Changing a nanobody against a bacterial four helix bundle protein

The nanobody covered a patch on the side of a bacterial four helix bundle protein, made of one helix, the loop after it and part of another helix. Hydrophobic side chains lay there alongside positively charged arginine and lysine. All structures and effects described here were computed by comparing predicted complexes, and none was measured.

Target sequence: MTDAEDLRGRTKAFALRVIVMYSALSRRDPAQVLGRQVLRSATSVGANYREAQRGRSKAEFIAKIGDCLKELDETAYWLALLEEAAIVPAAKLVALRDECNQLLAIFTAISKKAKG

Starting nanobody: QVQLQESGGGLVQAGGSLRLSCAASGTIYRINVMGWYRQAPGKERELVASISRGGNTFYADSVKGRFTISRDNAKNTVYLQMNSLKPEDTAVYYCAVLEGDLDTFSDVYLYWGQGTQVTVSS

Residues are numbered sequentially along each chain, not by an antibody scheme. At the start, the binder relied mostly on its third binding loop, CDR3, where Leu98, Phe105 and Val108 gathered around the target's Val20. Each round changed the best binder so far, called the current lead.

Round 1 put alanine in place of Gly100 and glutamate in place of Asp103, both in CDR3. The glycine had grazed the target's Val20, and the aspartate its Ala91 and Lys92. If these changes were applied, the prediction ran, binding would go down. Ala100 settled against Val20, but the binder shifted and its Leu98 lost its packing on the target's Ile19 and Val20. The new contact may have come at the cost of better ones.

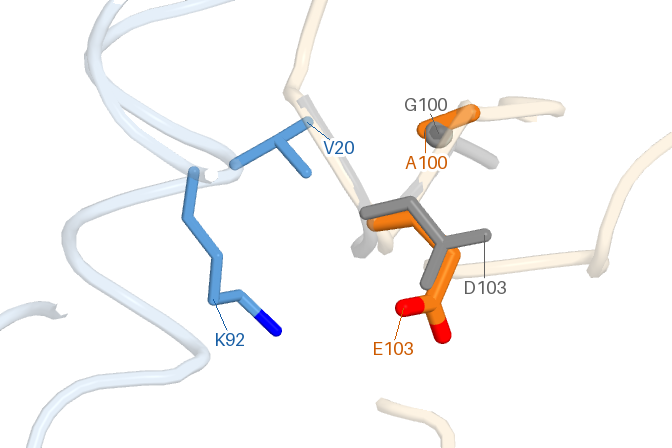
Alanine in place of Gly100 and glutamate in place of Asp103, with old side chains gray, new ones orange and the target's Val20 and Lys92 blue. Throughout, dashed lines are the polar contacts of just the one model drawn; the text follows the consensus of the predictions, so the two can differ.

Round 2 tried arginine in place of Ser52 and proline in place of Gly55, CDR2 residues that had lightly touched the target's Ser23 and Arg27, respectively. The variant was classed by prediction as strongly affinity-lowering. It could not be placed reliably on the target. A bulky cation or a stiffened backbone might have disrupted the loop.

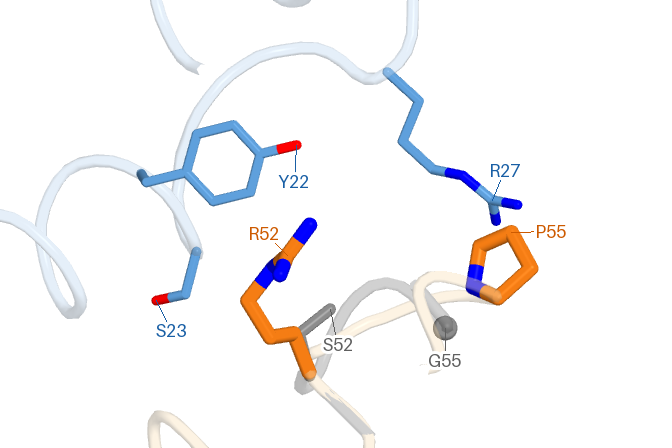
Arginine in place of Ser52 and proline in place of Gly55, laid onto the earlier pose beside the target's Tyr22, Ser23 and Arg27.

Round 3 put valine in place of Leu98, which had rested on the target's Leu16, Ile19 and Val20. This change was predicted to weaken binding. Val98 only brushed Val20, and the binder's Phe105 lost its packing against the target's Leu96. Valine was probably too short to reach across this hydrophobic patch.

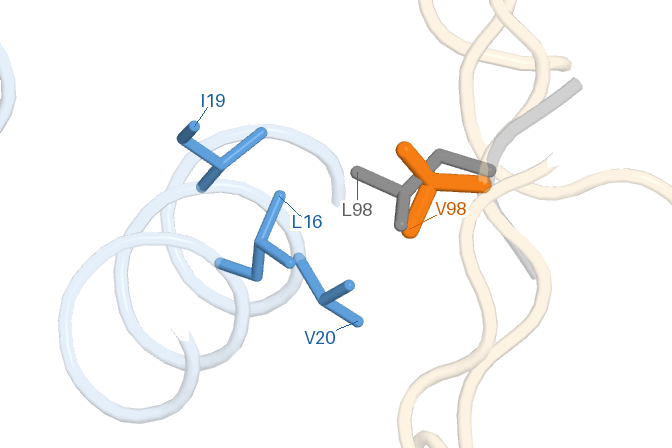
Valine in place of Leu98, with the target's Leu16, Ile19 and Val20.

Round 4 combined serine in place of Asn32 in CDR1 with asparagine in place of Gly54 and aspartate in place of Asn56 in CDR2. Gly54 had made a backbone hydrogen bond to the target's Arg27, while Asn32 had skimmed its Val20 and Ser23, and Asn56 its Arg27 and Gln32. Predicted affinity stood above that of the starting design, and the variant became the current lead.

Ser32 packed against Val20 and hydrogen-bonded to Ser23. Asn54 bonded to the target's backbone at Tyr22, Ser23 and Leu25, and Asp56 made a hydrogen bond to Tyr22 and a salt bridge with the target's Arg36. This polar network plausibly anchored CDR2 at the end of the helix, though no single change could be credited.

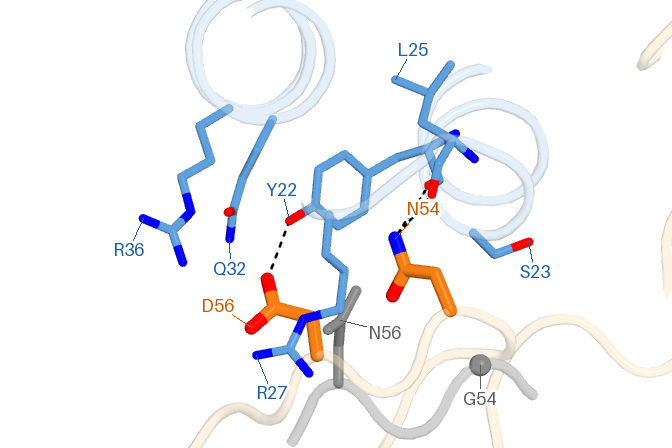
Asparagine in place of Gly54 and aspartate in place of Asn56, with the target's Tyr22, Ser23, Leu25, Arg27 and Arg36.

Round 5 put tyrosine in place of Ser32, arginine in place of Asp56 and glutamate in place of Asp103. Ser32 and Asp56 had held the contacts just described, while Asp103 had lain loosely by the target's Ala91 and Lys92. With these changes, the binder was expected to bind far less tightly. No dependable pose emerged. Repulsion between Arg56 and the target's Arg36 was one possible cause, and the tyrosine's bulk another.

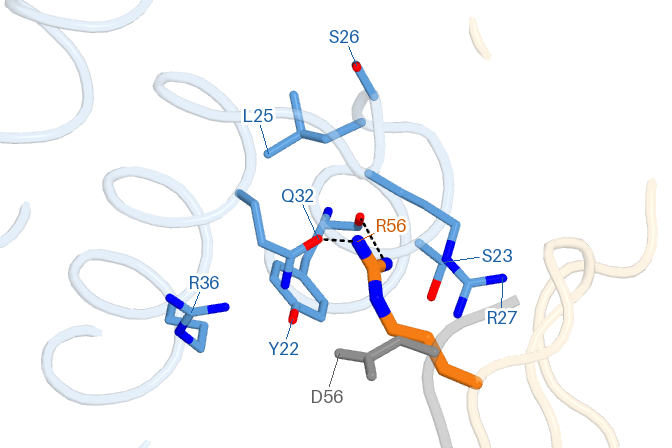
Arginine in place of Asp56, with the target's Tyr22, Arg27, Gln32 and Arg36.

Round 6 brought serine in place of Arg53 in CDR2 and aspartate in place of Leu102 in CDR3. Arg53 had leaned on the target's Ser23, and Leu102 had only grazed its Val20, Ser23, Ala24 and Lys92. For this pair, the model expected binding to rise, and both were carried forward. Ser53 hydrogen-bonded to the backbone of Ser23 and Asp102 made a backbone hydrogen bond to Lys92, although the binder's Ser32 lost its bond to Ser23. Removing a positive charge and adding a negative one may have suited this basic surface.

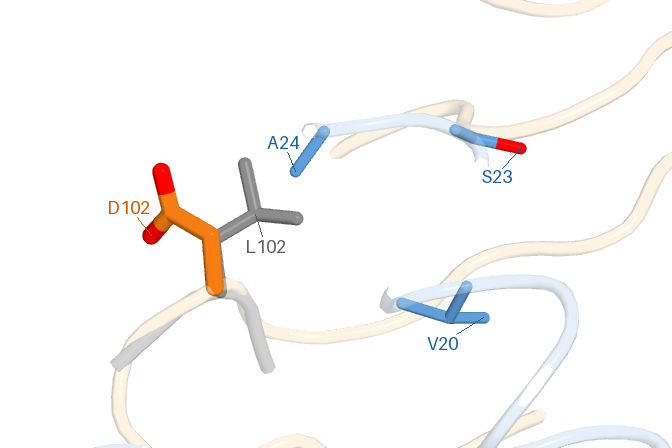
Aspartate in place of Leu102, with the target's Val20, Ser23 and Ala24.

Round 7 tried threonine in place of Ser52, glycine in place of Asp56 and glutamate in place of Gly100. On the target, Ser52 had packed against Ser23, Asp56 had held Tyr22 and Arg36, and Gly100 had brushed Val20. If these changes were made, binding was predicted to go down steeply. The binder found no convincing position. Glycine could not supply the aspartate's salt bridge, which likely contributed.

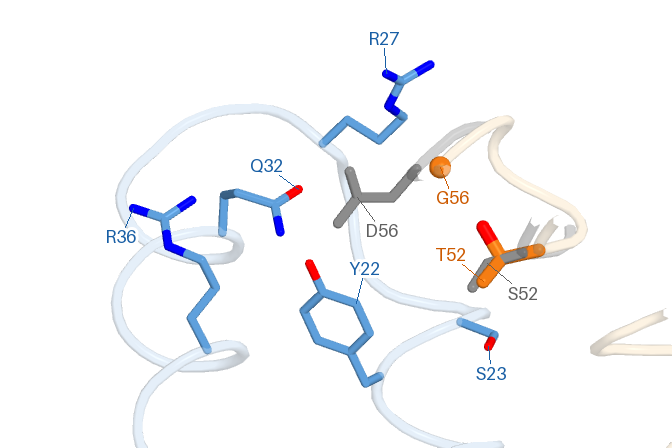
Threonine in place of Ser52 and glycine in place of Asp56, with the target's Tyr22, Ser23 and Arg36.

Round 8 put isoleucine in place of Val33 in CDR1, with tyrosine in place of Asp102 and aspartate in place of Thr104 in CDR3. Val33 had skimmed the target's Ile19 and Ser23, Asp102 had bonded to its Lys92, and Thr104 had made glancing contacts around that lysine. The variant was computed to be strongly affinity-lowering. Tyr102 kept the backbone bond and reached the target's Val20 and Ser23, and Asp104 lay against Lys92. However, the binder's Ser52, Ser53 and Asn54 each lost a contact, suggesting that disturbing CDR2 outweighed the gains.

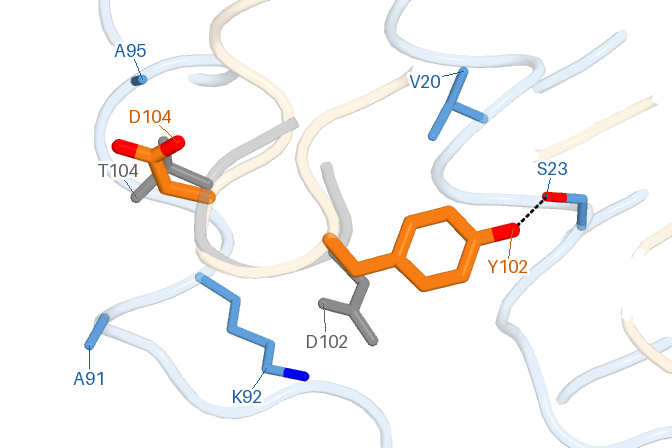
Tyrosine in place of Asp102 and aspartate in place of Thr104, with the target's Val20, Ser23 and Lys92.

Round 9 tested threonine in place of Asp56, the partner of the target's Tyr22 and Arg36, and tyrosine in place of Glu99, which had hardly touched its Val20. These changes were predicted to weaken binding greatly. Thr56 merely grazed the target's Arg27, and Tyr99 gained no contact. The loss of the aspartate's interactions was again a likely cause.

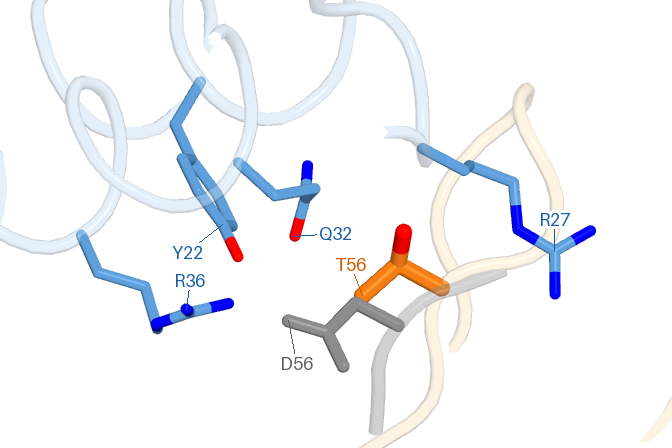
Threonine in place of Asp56, with the target's Tyr22, Arg27, Gln32 and Arg36.

Round 10 put threonine in place of Ser106, a CDR3 residue in faint contact with the target's Arg17 and Ala95. Modelled affinity stood about level with that of the current lead, which was retained. Thr106 made the same faint contacts, so its extra methyl group apparently found little to do.

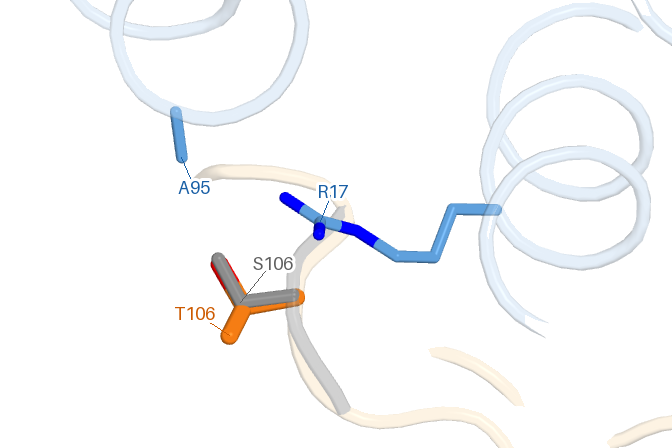
Threonine in place of Ser106, with the target's Arg17 and Ala95.

Round 11 tried tyrosine in place of Ser32 on its own. The serine had sat against the target's Val20. With this change, the binder was expected to bind much less tightly. Tyr32 spread over the target's Val20, Ser23 and Ala24, so the contacts did not explain the drop. The position may simply have favored a small residue.

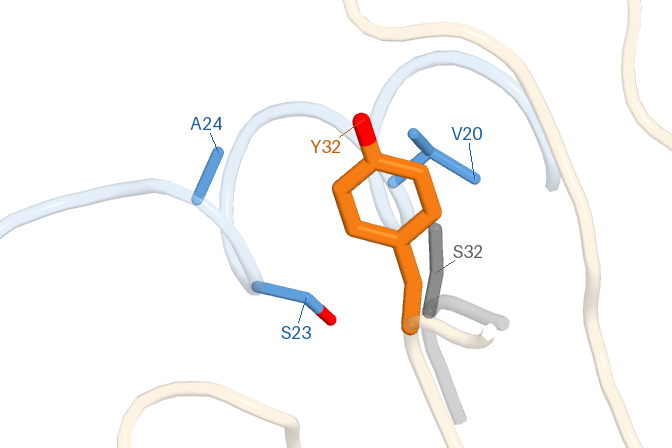
Tyrosine in place of Ser32, with the target's Val20, Ser23 and Ala24.

Round 12 put aspartate in place of Ser32, threonine in place of Ser53 and glutamate in place of Ser106. On the target, these serines had respectively packed against Val20, bonded to the Ser23 backbone and brushed Arg17 and Ala95. For this set, the model expected binding to fall sharply. No trustworthy complex formed. A charge beside hydrophobic Val20 could have been costly, but that change was not isolated.

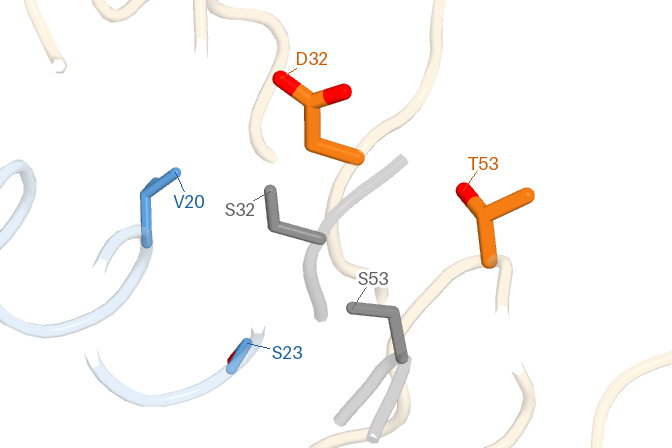
Aspartate in place of Ser32 and threonine in place of Ser53, with the target's Val20 and Ser23.

Round 13 brought glycine in place of Asp101 and tyrosine in place of Phe105. Asp101 had grazed the target's Val20, whereas Phe105 had nestled among its Val20, Met21, Lys92 and Leu96, with a backbone hydrogen bond to Arg17. The prediction marked the variant as strongly affinity-lowering. The binder took a different pose, with Tyr105 on the target's Arg40 and Gly101 near the target's Val33, Arg36 and Gln37. The largely hydrophobic pocket may not have accepted a hydroxyl, though glycine could also have loosened the loop.

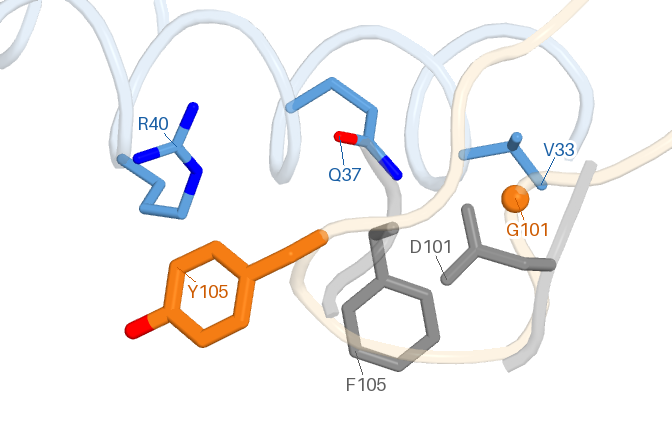
Glycine in place of Asp101 and tyrosine in place of Phe105, with the old binder laid onto the new pose beside the target's Val33, Gln37 and Arg40.

Round 14 put aspartate in place of Ser52, which had rested on the target's Ser23. This single change was predicted to weaken binding severely. The pose was too uncertain to read, but burying a charge against the helix was a plausible penalty.

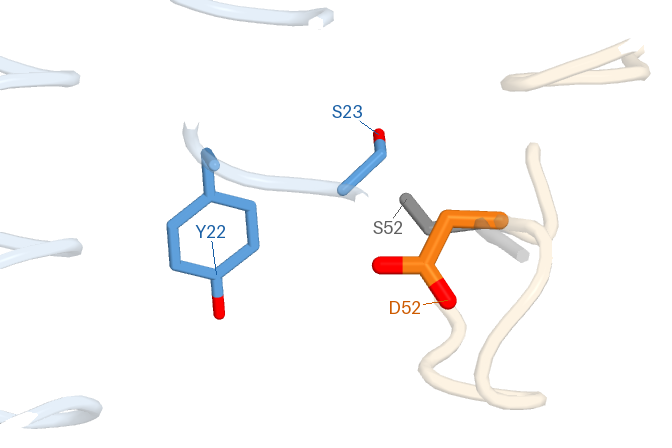
Aspartate in place of Ser52, laid onto the earlier pose beside the target's Tyr22 and Ser23.

Round 15 put valine in place of Ser52, at the same contact with the target's Ser23. Predicted affinity stood above that of the current lead, and the change was kept. Val52 packed against the target's Tyr22 as well as Ser23. The binder's Gly55 and Asp56 gained contacts with the target's Arg27, and Ser32 recovered its hydrogen bond to Ser23, while Asn54 lost its backbone bond there. A compact hydrophobic side chain probably fitted the space beside the tyrosine better.

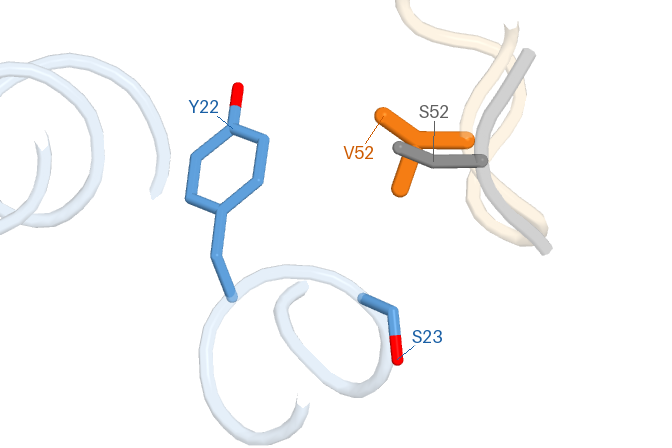
Valine in place of Ser52, with the target's Tyr22 and Ser23.

Round 16 tried glycine in place of Asp56 and glutamine in place of Asp101. Asp56 had by then engaged the target's Tyr22 and formed salt bridges with its Arg27 and Arg36, while Asp101 had skimmed Val20. With these changes, the binder was expected to bind far less tightly. Gly56 only brushed Arg27, Gln101 made no lasting contact, and the binder's Phe58 and Asp102 lost their holds on the target's Arg36 and Lys92, respectively. The missing salt bridges seemed the likeliest cause.

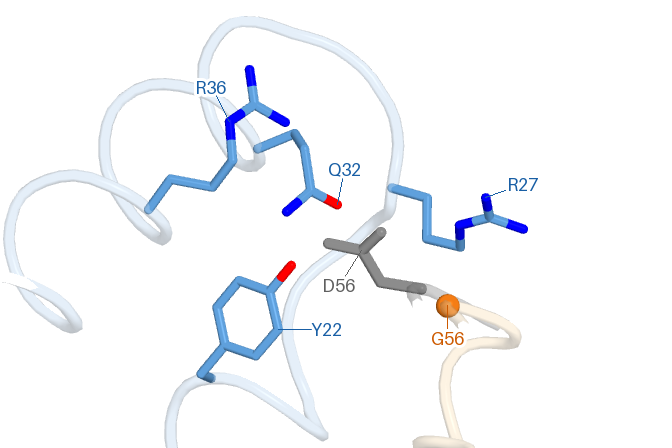
Glycine in place of Asp56, with the target's Tyr22, Arg27, Gln32 and Arg36.

The best design overall came from round 15 and carried Ser32, Val52, Ser53, Asn54, Asp56 and Asp102. It was predicted to bind far better than the start, with a confidently modelled interface.

Final nanobody: QVQLQESGGGLVQAGGSLRLSCAASGTIYRISVMGWYRQAPGKERELVASIVSNGDTFYADSVKGRFTISRDNAKNTVYLQMNSLKPEDTAVYYCAVLEGDDDTFSDVYLYWGQGTQVTVSS

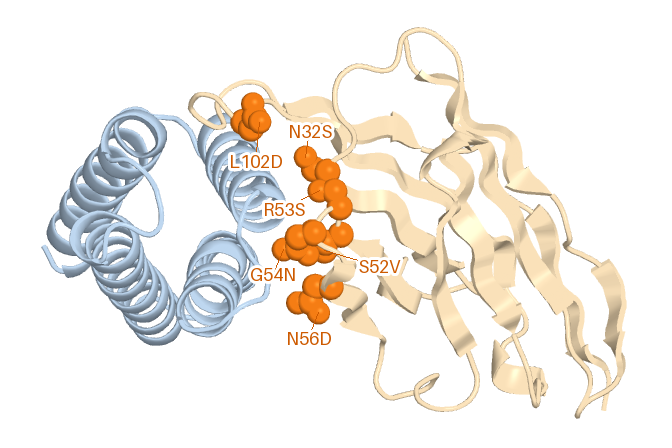
The final complex, with the target pale blue, the binder pale orange and the side chains that differ from the start as orange spheres.

The predictions favored a binder with a hydrophobic grip from CDR3 and a mostly polar one from CDR2. In CDR3, Leu98, Phe105 and Val108 covered the patch around the target's Val20, with leucine's reach preferred at 98 and phenylalanine best retained at 105. Asp102 added a backbone bond to the target's Lys92. In CDR2, the favored arrangement was a compact hydrophobic residue at 52, hydrogen-bonding side chains at 53 and 54, and aspartate at 56 facing the target's Arg27 and Arg36, with the binder's Phe58 packed alongside.

The predictions argued against aspartate at binder position 52, tyrosine at 32 and the shorter valine at 98. Every variant that gave up Asp56 also fared far worse, though each carried other changes. Negative charge seemed best placed where a basic partner lay nearby, and new contacts did not appear worth unsettling either grip.